The target is a nuclear transport factor 2 family protein from Alphaproteobacteria.

Target sequence: MTTADLAERFLRALETRDVEQIIPLWNDNGVMEFPYVPEGSPSRFEGVDAIRTTLASAFVQRTMMSFFDVTSYQAVDPNFAFVEFKGDMTLQSGAPYNNTYIAKVEARDGKLIHFKEFFNPLVDLAAGNPREAENQ

Starting minibinder sequence: MEKIKKMTKKELEKYLKKLAKENGLTEKQYKKAKKGLLFFYYSAVDPLKARGATLKELNELLIEIINVQKK

Here is the predicted structure of the unmutated complex.
């Protein structure tokens, strides 16, 4: 299983919105990271316990979560891949949340060790979701 | 009253810590959950306020996240 294959498996597991189907794909010391989260909000989550909480935070906000247009790019280094994908999601309010993504993925021992997701922050801004920390 | 009120980062962390402990997290478990709870709050609170969600509704979502840590 390539790192690209692992990344796609992770996206399919995310669609279940069940943390217990997702955590087995991760090294215990894995890191989930969101570089475009506004300053002041946490953007880096180290270890499966932190990742578990971060995944739960996304899942409680949604009633449907689906990914499409998934394109993976396996790097020459077998431990790295990039994946582009789009989301088709429904928030608890019933409103759509449809973002676009690229992620840098690192695997170690056949499991995720780093997932760095670049979501489009303009989608969040347009939806009225400031993700801004109170840095004031 | 039940309206969601804006909190400073320090007030929020104190609030989340209290809520987590009341709902069964140890101190060690809370330290691992803290960033995810903050991440939720900063992504969700303004949309929830905008649609008229109550403090009770916010707390129910927070508690659902907290319960994921109670393995």
């Amino acid at each position: 299983m390539t790192t690209a294959d692992l990344a796609e498996r992770f996206l399919r597991a995310l669609e279940t919105r069940d943390v217990e189907q997702i955590i087995p794909l991760w090294n215990d010391n894995g890191v989930m990271e969101f570089p475009y989260v506004p300053e002041g909000s946490p953007s880096r989550f180290e270890g499966v316990d932190a990742i578990r909480t971060t995944l739960a935070s996304a899942f409680v906000q949604r009633t449907m979560m689906s990914f499409f247009d998934v394109t993976s790019y396996q790097a020459v280094d077998p431990n790295f891949a990039f994946v582009e994908f789009k989301g088709d999601m429904t928030l608890q309010s019933g409103a759509p949340y449809n973002n676009t993504y690229i992620a840098k993925v690192e695997a170690r021992d056949g499991k995720l060790i780093h997932f760095k997701e670049f979501f489009n922050p303009l989608v969040d801004l347009a939806a009225g979701n400031p993700r801004e920390a109170e840095n004031q | 009253m039940e309206k969601i009120k804006k909190m400073t980062k320090k007030e929020l962390e104190k609030y989340l810590k209290k809520l987590a402990k009341e709902n069964g997290l140890t101190e060690k478990q809370y330290k691992k959950a803290k960033k995810g709870l903050l991440f939720f709050y900063y992504s969700a609170v303004d949309p929830l306020k905008a649609r008229g969600a109550t403090l009770k509704e916010l707390n129910e979502l927070l508690i659902e996240i907290i319960n994921v840590q109670k393995k």

All structures and binding effects described here are computed predictions, and none has been measured.

Introducing K35D/K49I/Q69V into the starting binder gives a large improvement in predicted binding. On helix 2, Asp35 lies against target Pro42 and Phe45 as the lysine did, despite the reversed charge, while position 49 has no lasting target contact before or after. On helix 3, Val69 gives up the glutamine's hydrogen bonds to target Thr53 and the Asp49 backbone but still rests on Thr53. Elsewhere, binder Lys9 gains a hydrogen bond to the target Gly40 backbone, and the binder Gly36 backbone gains one to target Ser57. The effect cannot be assigned to any single mutation. This mutant becomes the parent sequence, the design on which further mutations are made.

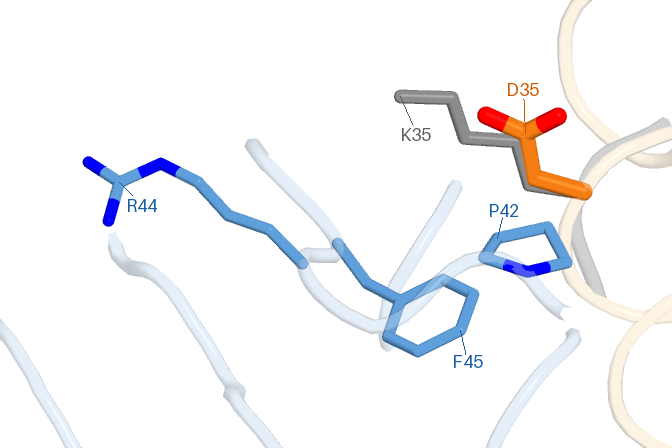
K35D beside target Pro42, Arg44 and Phe45, with the old side chain in gray, the new one in orange and target residues in blue. Throughout, dashed lines are the polar contacts of just the one model drawn; the discussion ignores those that don't recur across predictions.

For P47F, the predicted affinity declines from that of the parent sequence. Binder Pro47, in helix 2, sits against target Ala127 and Gly128. Phenylalanine keeps the contact with Ala127 but trades Gly128 for target Leu91, which suggests that a rigid aromatic ring fits this site less well than compact proline. Pro47 is retained.

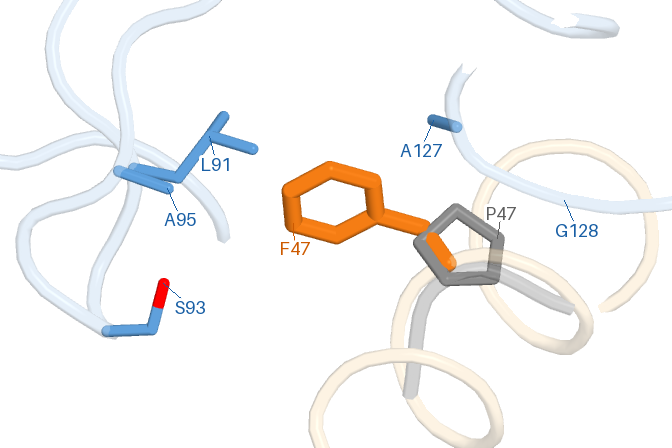
P47F with target Leu91, Ser93, Ala95, Ala127 and Gly128.

Applied to the parent sequence, I65Q strongly disfavors modelled binding. Binder Ile65, in helix 3, covers Ala56, Ser57 and Val60 on a target helix. The mutant cannot be placed reliably on the target, so its contacts are unknown, but burying a polar amide against this largely nonpolar patch is probably costly. The mutation is discarded.

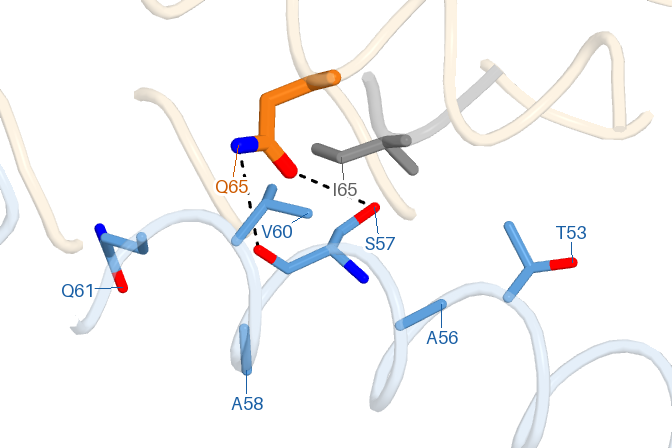
I65Q with the target residues around Ala56, Ser57 and Val60.

The F40Q/S43A/A50T mutant is computed to be highly detrimental to binding. All three positions lie in helix 2. In the parent sequence, Phe40 rests on target Ser57, Val60 and Gln61, Ser43 hydrogen bonds to target Gln61, and Ala50 touches target Pro130. No dependable binding geometry emerges for the mutant. Loss of either the aromatic ring or the serine hydroxyl could matter, as could the added bulk at position 50, and none of the mutations is kept.

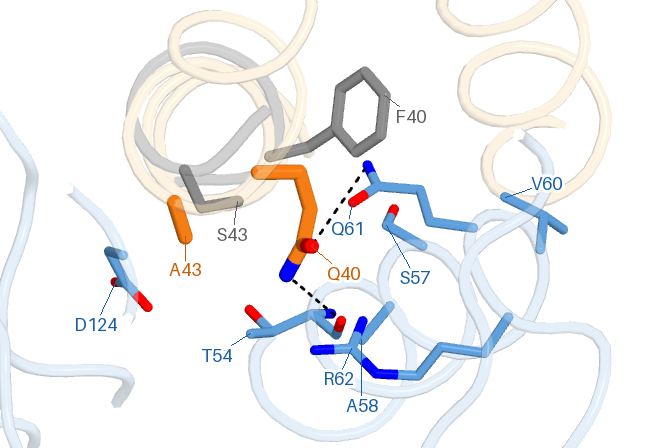
F40Q and S43A with nearby target residues, including Ser57, Val60 and Gln61.

By the model's reckoning, the D35K/A50D/K71R mutant is a much weaker binder than the parent sequence. It restores lysine beside target Pro42 and Phe45, puts a carboxylate where binder Ala50 met target Pro130, and alters the binder's last residue, which had no persistent contact. Its position on the target is uncertain. Either charge change at the interface might be responsible, and the parent sequence stands.

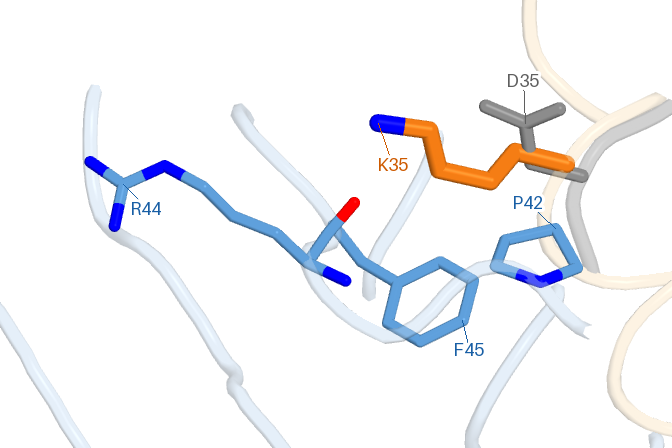
D35K, with the mutant overlaid on the parent's pose, near target Pro42, Arg44 and Phe45.

With F40Y, predicted binding comes out far weaker than for the parent sequence. Tyrosine still meets target Ser57, Val60 and Gln61, but the binder Gly36 backbone loses its hydrogen bond to target Ser57, and binder Pro47 leaves target Ala127. The added hydroxyl may be hard to accommodate without disturbing the seating of helix 2. Phe40 is retained.

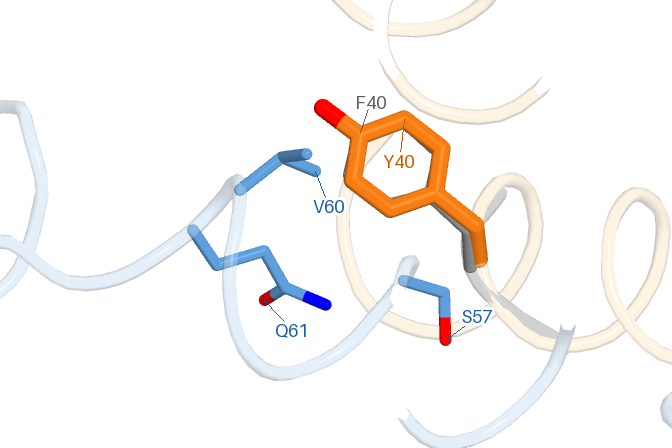
F40Y with target Ser57, Val60 and Gln61.

Introducing E27K/D35K/V69Y produces a steep decline in computed binding. In the parent sequence, Glu27 of helix 2 makes no consistent target contact, Asp35 adjoins target Pro42 and Phe45, and Val69 leans on target Thr53. The mutant has no well-defined bound arrangement. Tyrosine may be too large at position 69, or the extra positive charge may be unfavorable, but these causes cannot be separated. The mutant is set aside.

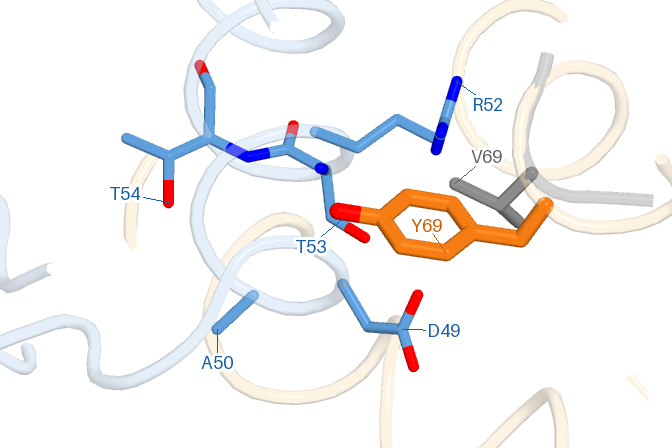
V69Y, with the mutant overlaid on the parent's pose, near target Asp49, Arg52 and Thr53.

For F40Q alone, the expected affinity falls far below that of the parent sequence. Glutamine hydrogen bonds to target Gln61 and touches target Ser57 and Ala58, but no longer covers Val60. The binder shifts, losing the hydrogen bond from its Gly36 to target Ser57 and the contact of its Ile65 with target Ala56. A new polar interaction apparently cannot replace the broad nonpolar face of the ring, and the parent sequence is unchanged.

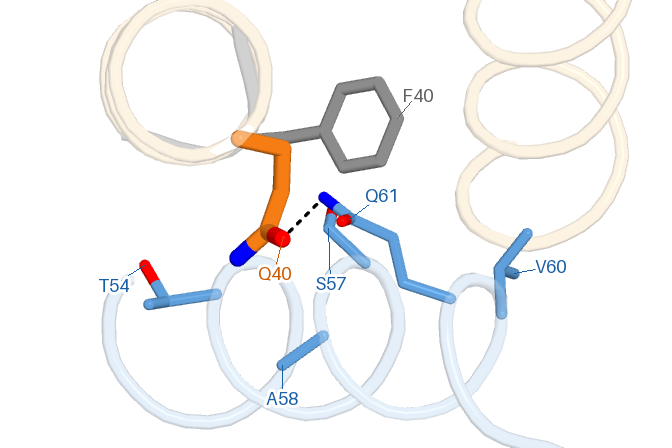
F40Q with target Thr54, Ser57, Ala58, Val60 and Gln61.

Applied to the parent sequence, L61M favors predicted binding. Binder Leu61, in helix 3, contacts target Val60. Methionine preserves that contact and also reaches Gln92 in a target loop, probably because its longer, flexible side chain can span a gap that leucine cannot. Met61 is carried forward.

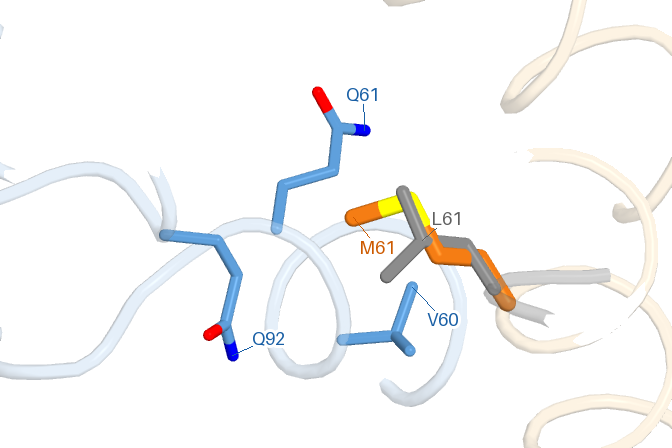
L61M with target Val60, Gln61 and Gln92.

The V68I mutant is modelled as beneficial to binding. Binder Val68, near the end of helix 3, lies against target Arg52 and Ala56. Isoleucine instead meets target Val19 and Ala56, while neighboring binder Val69 takes up the contact with Arg52. The extra carbon plausibly fills this nonpolar site more completely. Ile68 joins Met61 in the parent sequence.

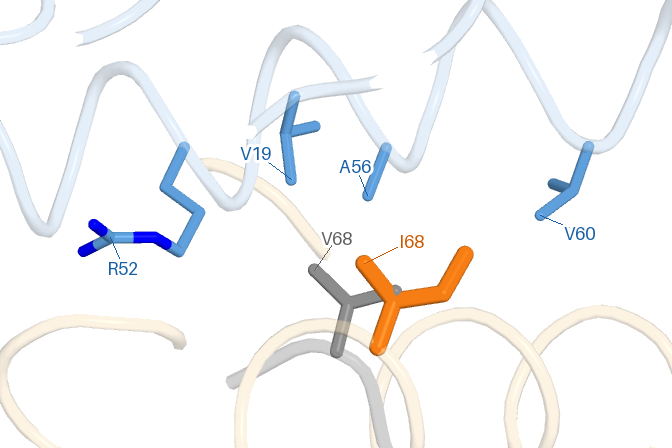
V68I with target Val19, Arg52, Ala56 and Val60.

According to the model, the P47R mutant is about as good a binder as the parent sequence. Arginine exchanges proline's contacts with target Ala127 and Gly128 for a hydrogen bond to target Gln61 and packing against target Leu91, while binder Met61 loses touch with target Val60. Gains and losses seem to cancel. Arginine's flexibility and polar tip may provide compensation that phenylalanine lacked here. Pro47 stays.

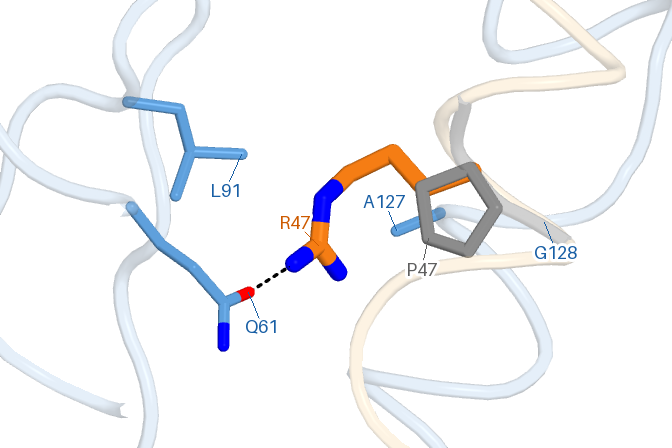
P47R with target Gln61, Leu91, Ala127 and Gly128.

With D35K/M61L/I68V, computed binding comes out much weaker than for the parent sequence. Each mutation restores a starting residue. Lys35 keeps contact with target Pro42 and Phe45 and adds a hydrogen bond to the target Arg44 backbone. Leu61 holds target Val60 but loses Gln61 and Gln92, and Val68 still meets target Val19 and Ala56. The hydrogen bonds made by binder Lys9 and Gly36 disappear, as does the contact of binder Val69 with target Arg52. Undoing two favorable mutations probably contributes, leaving the share of D35K unresolved. The reversions are not adopted.

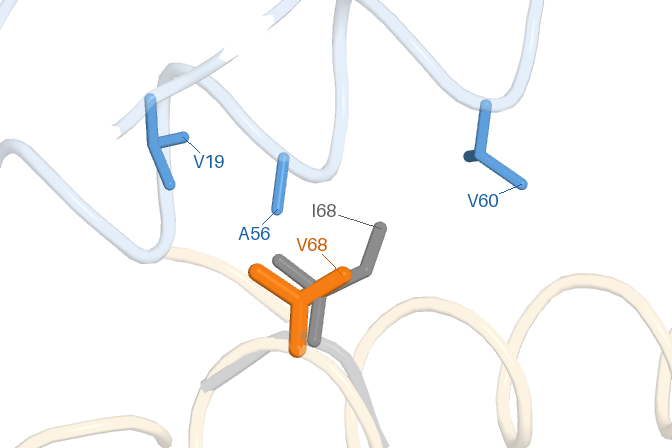
I68V with target Val19, Ala56 and Val60.

Introducing F40L leads to a large drop in predicted binding. Leucine touches target Ser57, Val60 and Gln61 just as phenylalanine does, so the local contacts do not explain the result. Farther away, binder Lys9, Lys32 and Ile68 lose interactions with target Gly40, Asp49 and Val19, respectively, although Ile68 gains target Arg52. Together with the tyrosine and glutamine mutants, this suggests that the site needs a flat ring as well as nonpolar character. Phe40 is again retained.

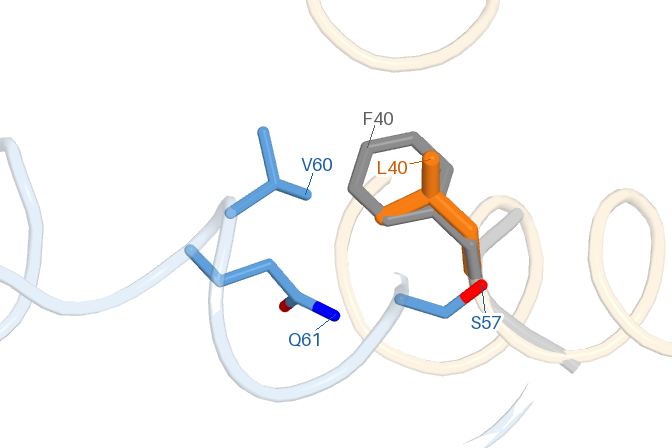
F40L with target Ser57, Val60 and Gln61.

For I65V, the modelled affinity shows no real departure from the parent sequence. Valine keeps target Ala56 and Val60 but no longer reaches Ser57, and binder Met61 loses its contact with target Val60. A smaller nonpolar side chain with the same branching at the beta carbon appears sufficient. As there is no gain, Ile65 remains.

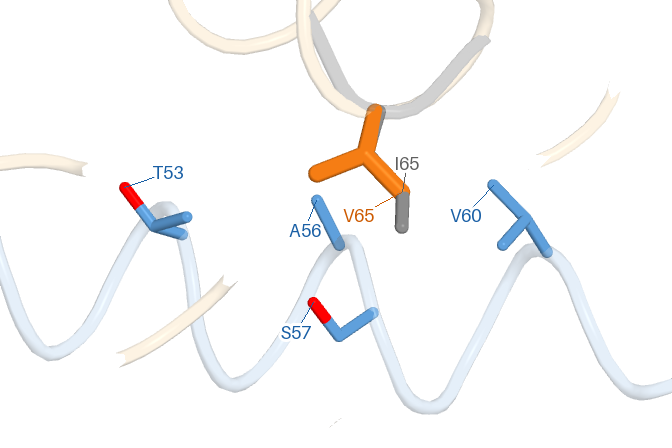
I65V with target Thr53, Ala56, Ser57 and Val60.

Applied to the parent sequence, S43T is predicted to be roughly neutral for binding. Threonine preserves the hydroxyl and the hydrogen bond to target Gln61. It also touches target Pro38, and binder Ala50 gains contact with target Gly128. The added methyl group seems to be tolerated without clear benefit, and Ser43 is kept.

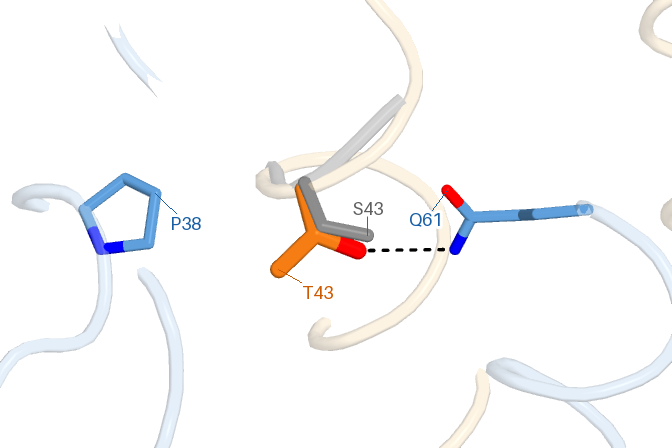
S43T with target Pro38 and Gln61.

The computed verdict on the I65L mutant is strongly detrimental. Leucine contacts target Ala56 and Ser57 but loses Val60. Binder Gly36 also loses its hydrogen bond to target Ser57, and binder Ile68 and Val69 part from target Val19 and Arg52, respectively. Since leucine matches isoleucine in size and valine is tolerated, the likely cause is shape: moving the branch away from the backbone may unsettle the fit of helix 3. The mutation is discarded.

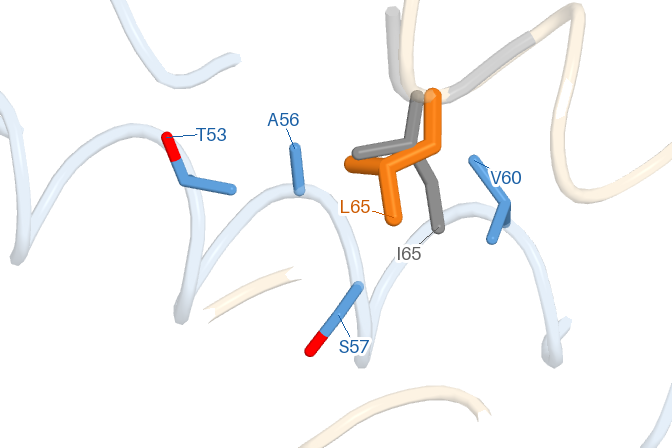
I65L with target Thr53, Ala56, Ser57 and Val60.

The best design overall carries K35D/K49I/L61M/V68I/Q69V. It is predicted to bind far better than the starting design, and its interface is modelled with confidence.

Final sequence: MEKIKKMTKKELEKYLKKLAKENGLTEKQYKKAKDGLLFFYYSAVDPLIARGATLKELNEMLIEIINIVKK

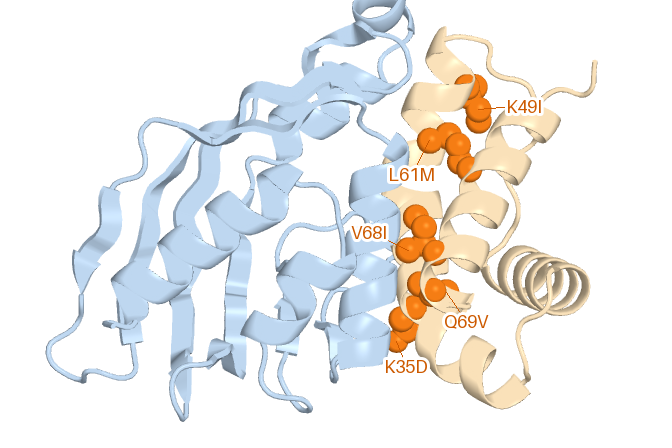
The final complex, with the target in pale blue, the binder in pale orange and side chains that differ from the start as orange spheres.

The predictions favor a binder that covers the target's helical surface from Arg52 to Gln61 with closely fitted nonpolar side chains. Binder positions 40 and 65 are the most demanding of those tested alone. Position 40 calls for phenylalanine, and position 65 for a beta-branched hydrophobic residue, isoleucine or valine. Around them, methionine at binder position 61 extends the interface to target Gln92, and isoleucine at 68 fits against target Val19 and Ala56. Serine and threonine serve equally at binder position 43 as partners for target Gln61, and position 47 accepts proline or arginine.

In the favored design, binder Asp35, Leu38, Phe39 and Tyr42 also cover the target region from Phe34 to Phe45, binder Lys32 forms a salt bridge with target Asp49, and binder Lys9 and Gly36 hydrogen bond to target Gly40 and Ser57. None of these positions is tested alone, and Asp35, Ile49 and Val69 are supported only as a group. The predictions argue against tyrosine, leucine or glutamine at binder position 40, leucine or glutamine at 65, and, less strongly, phenylalanine at 47. Every combination that restores binder Lys35 also fares badly, so aspartate is the safer choice there.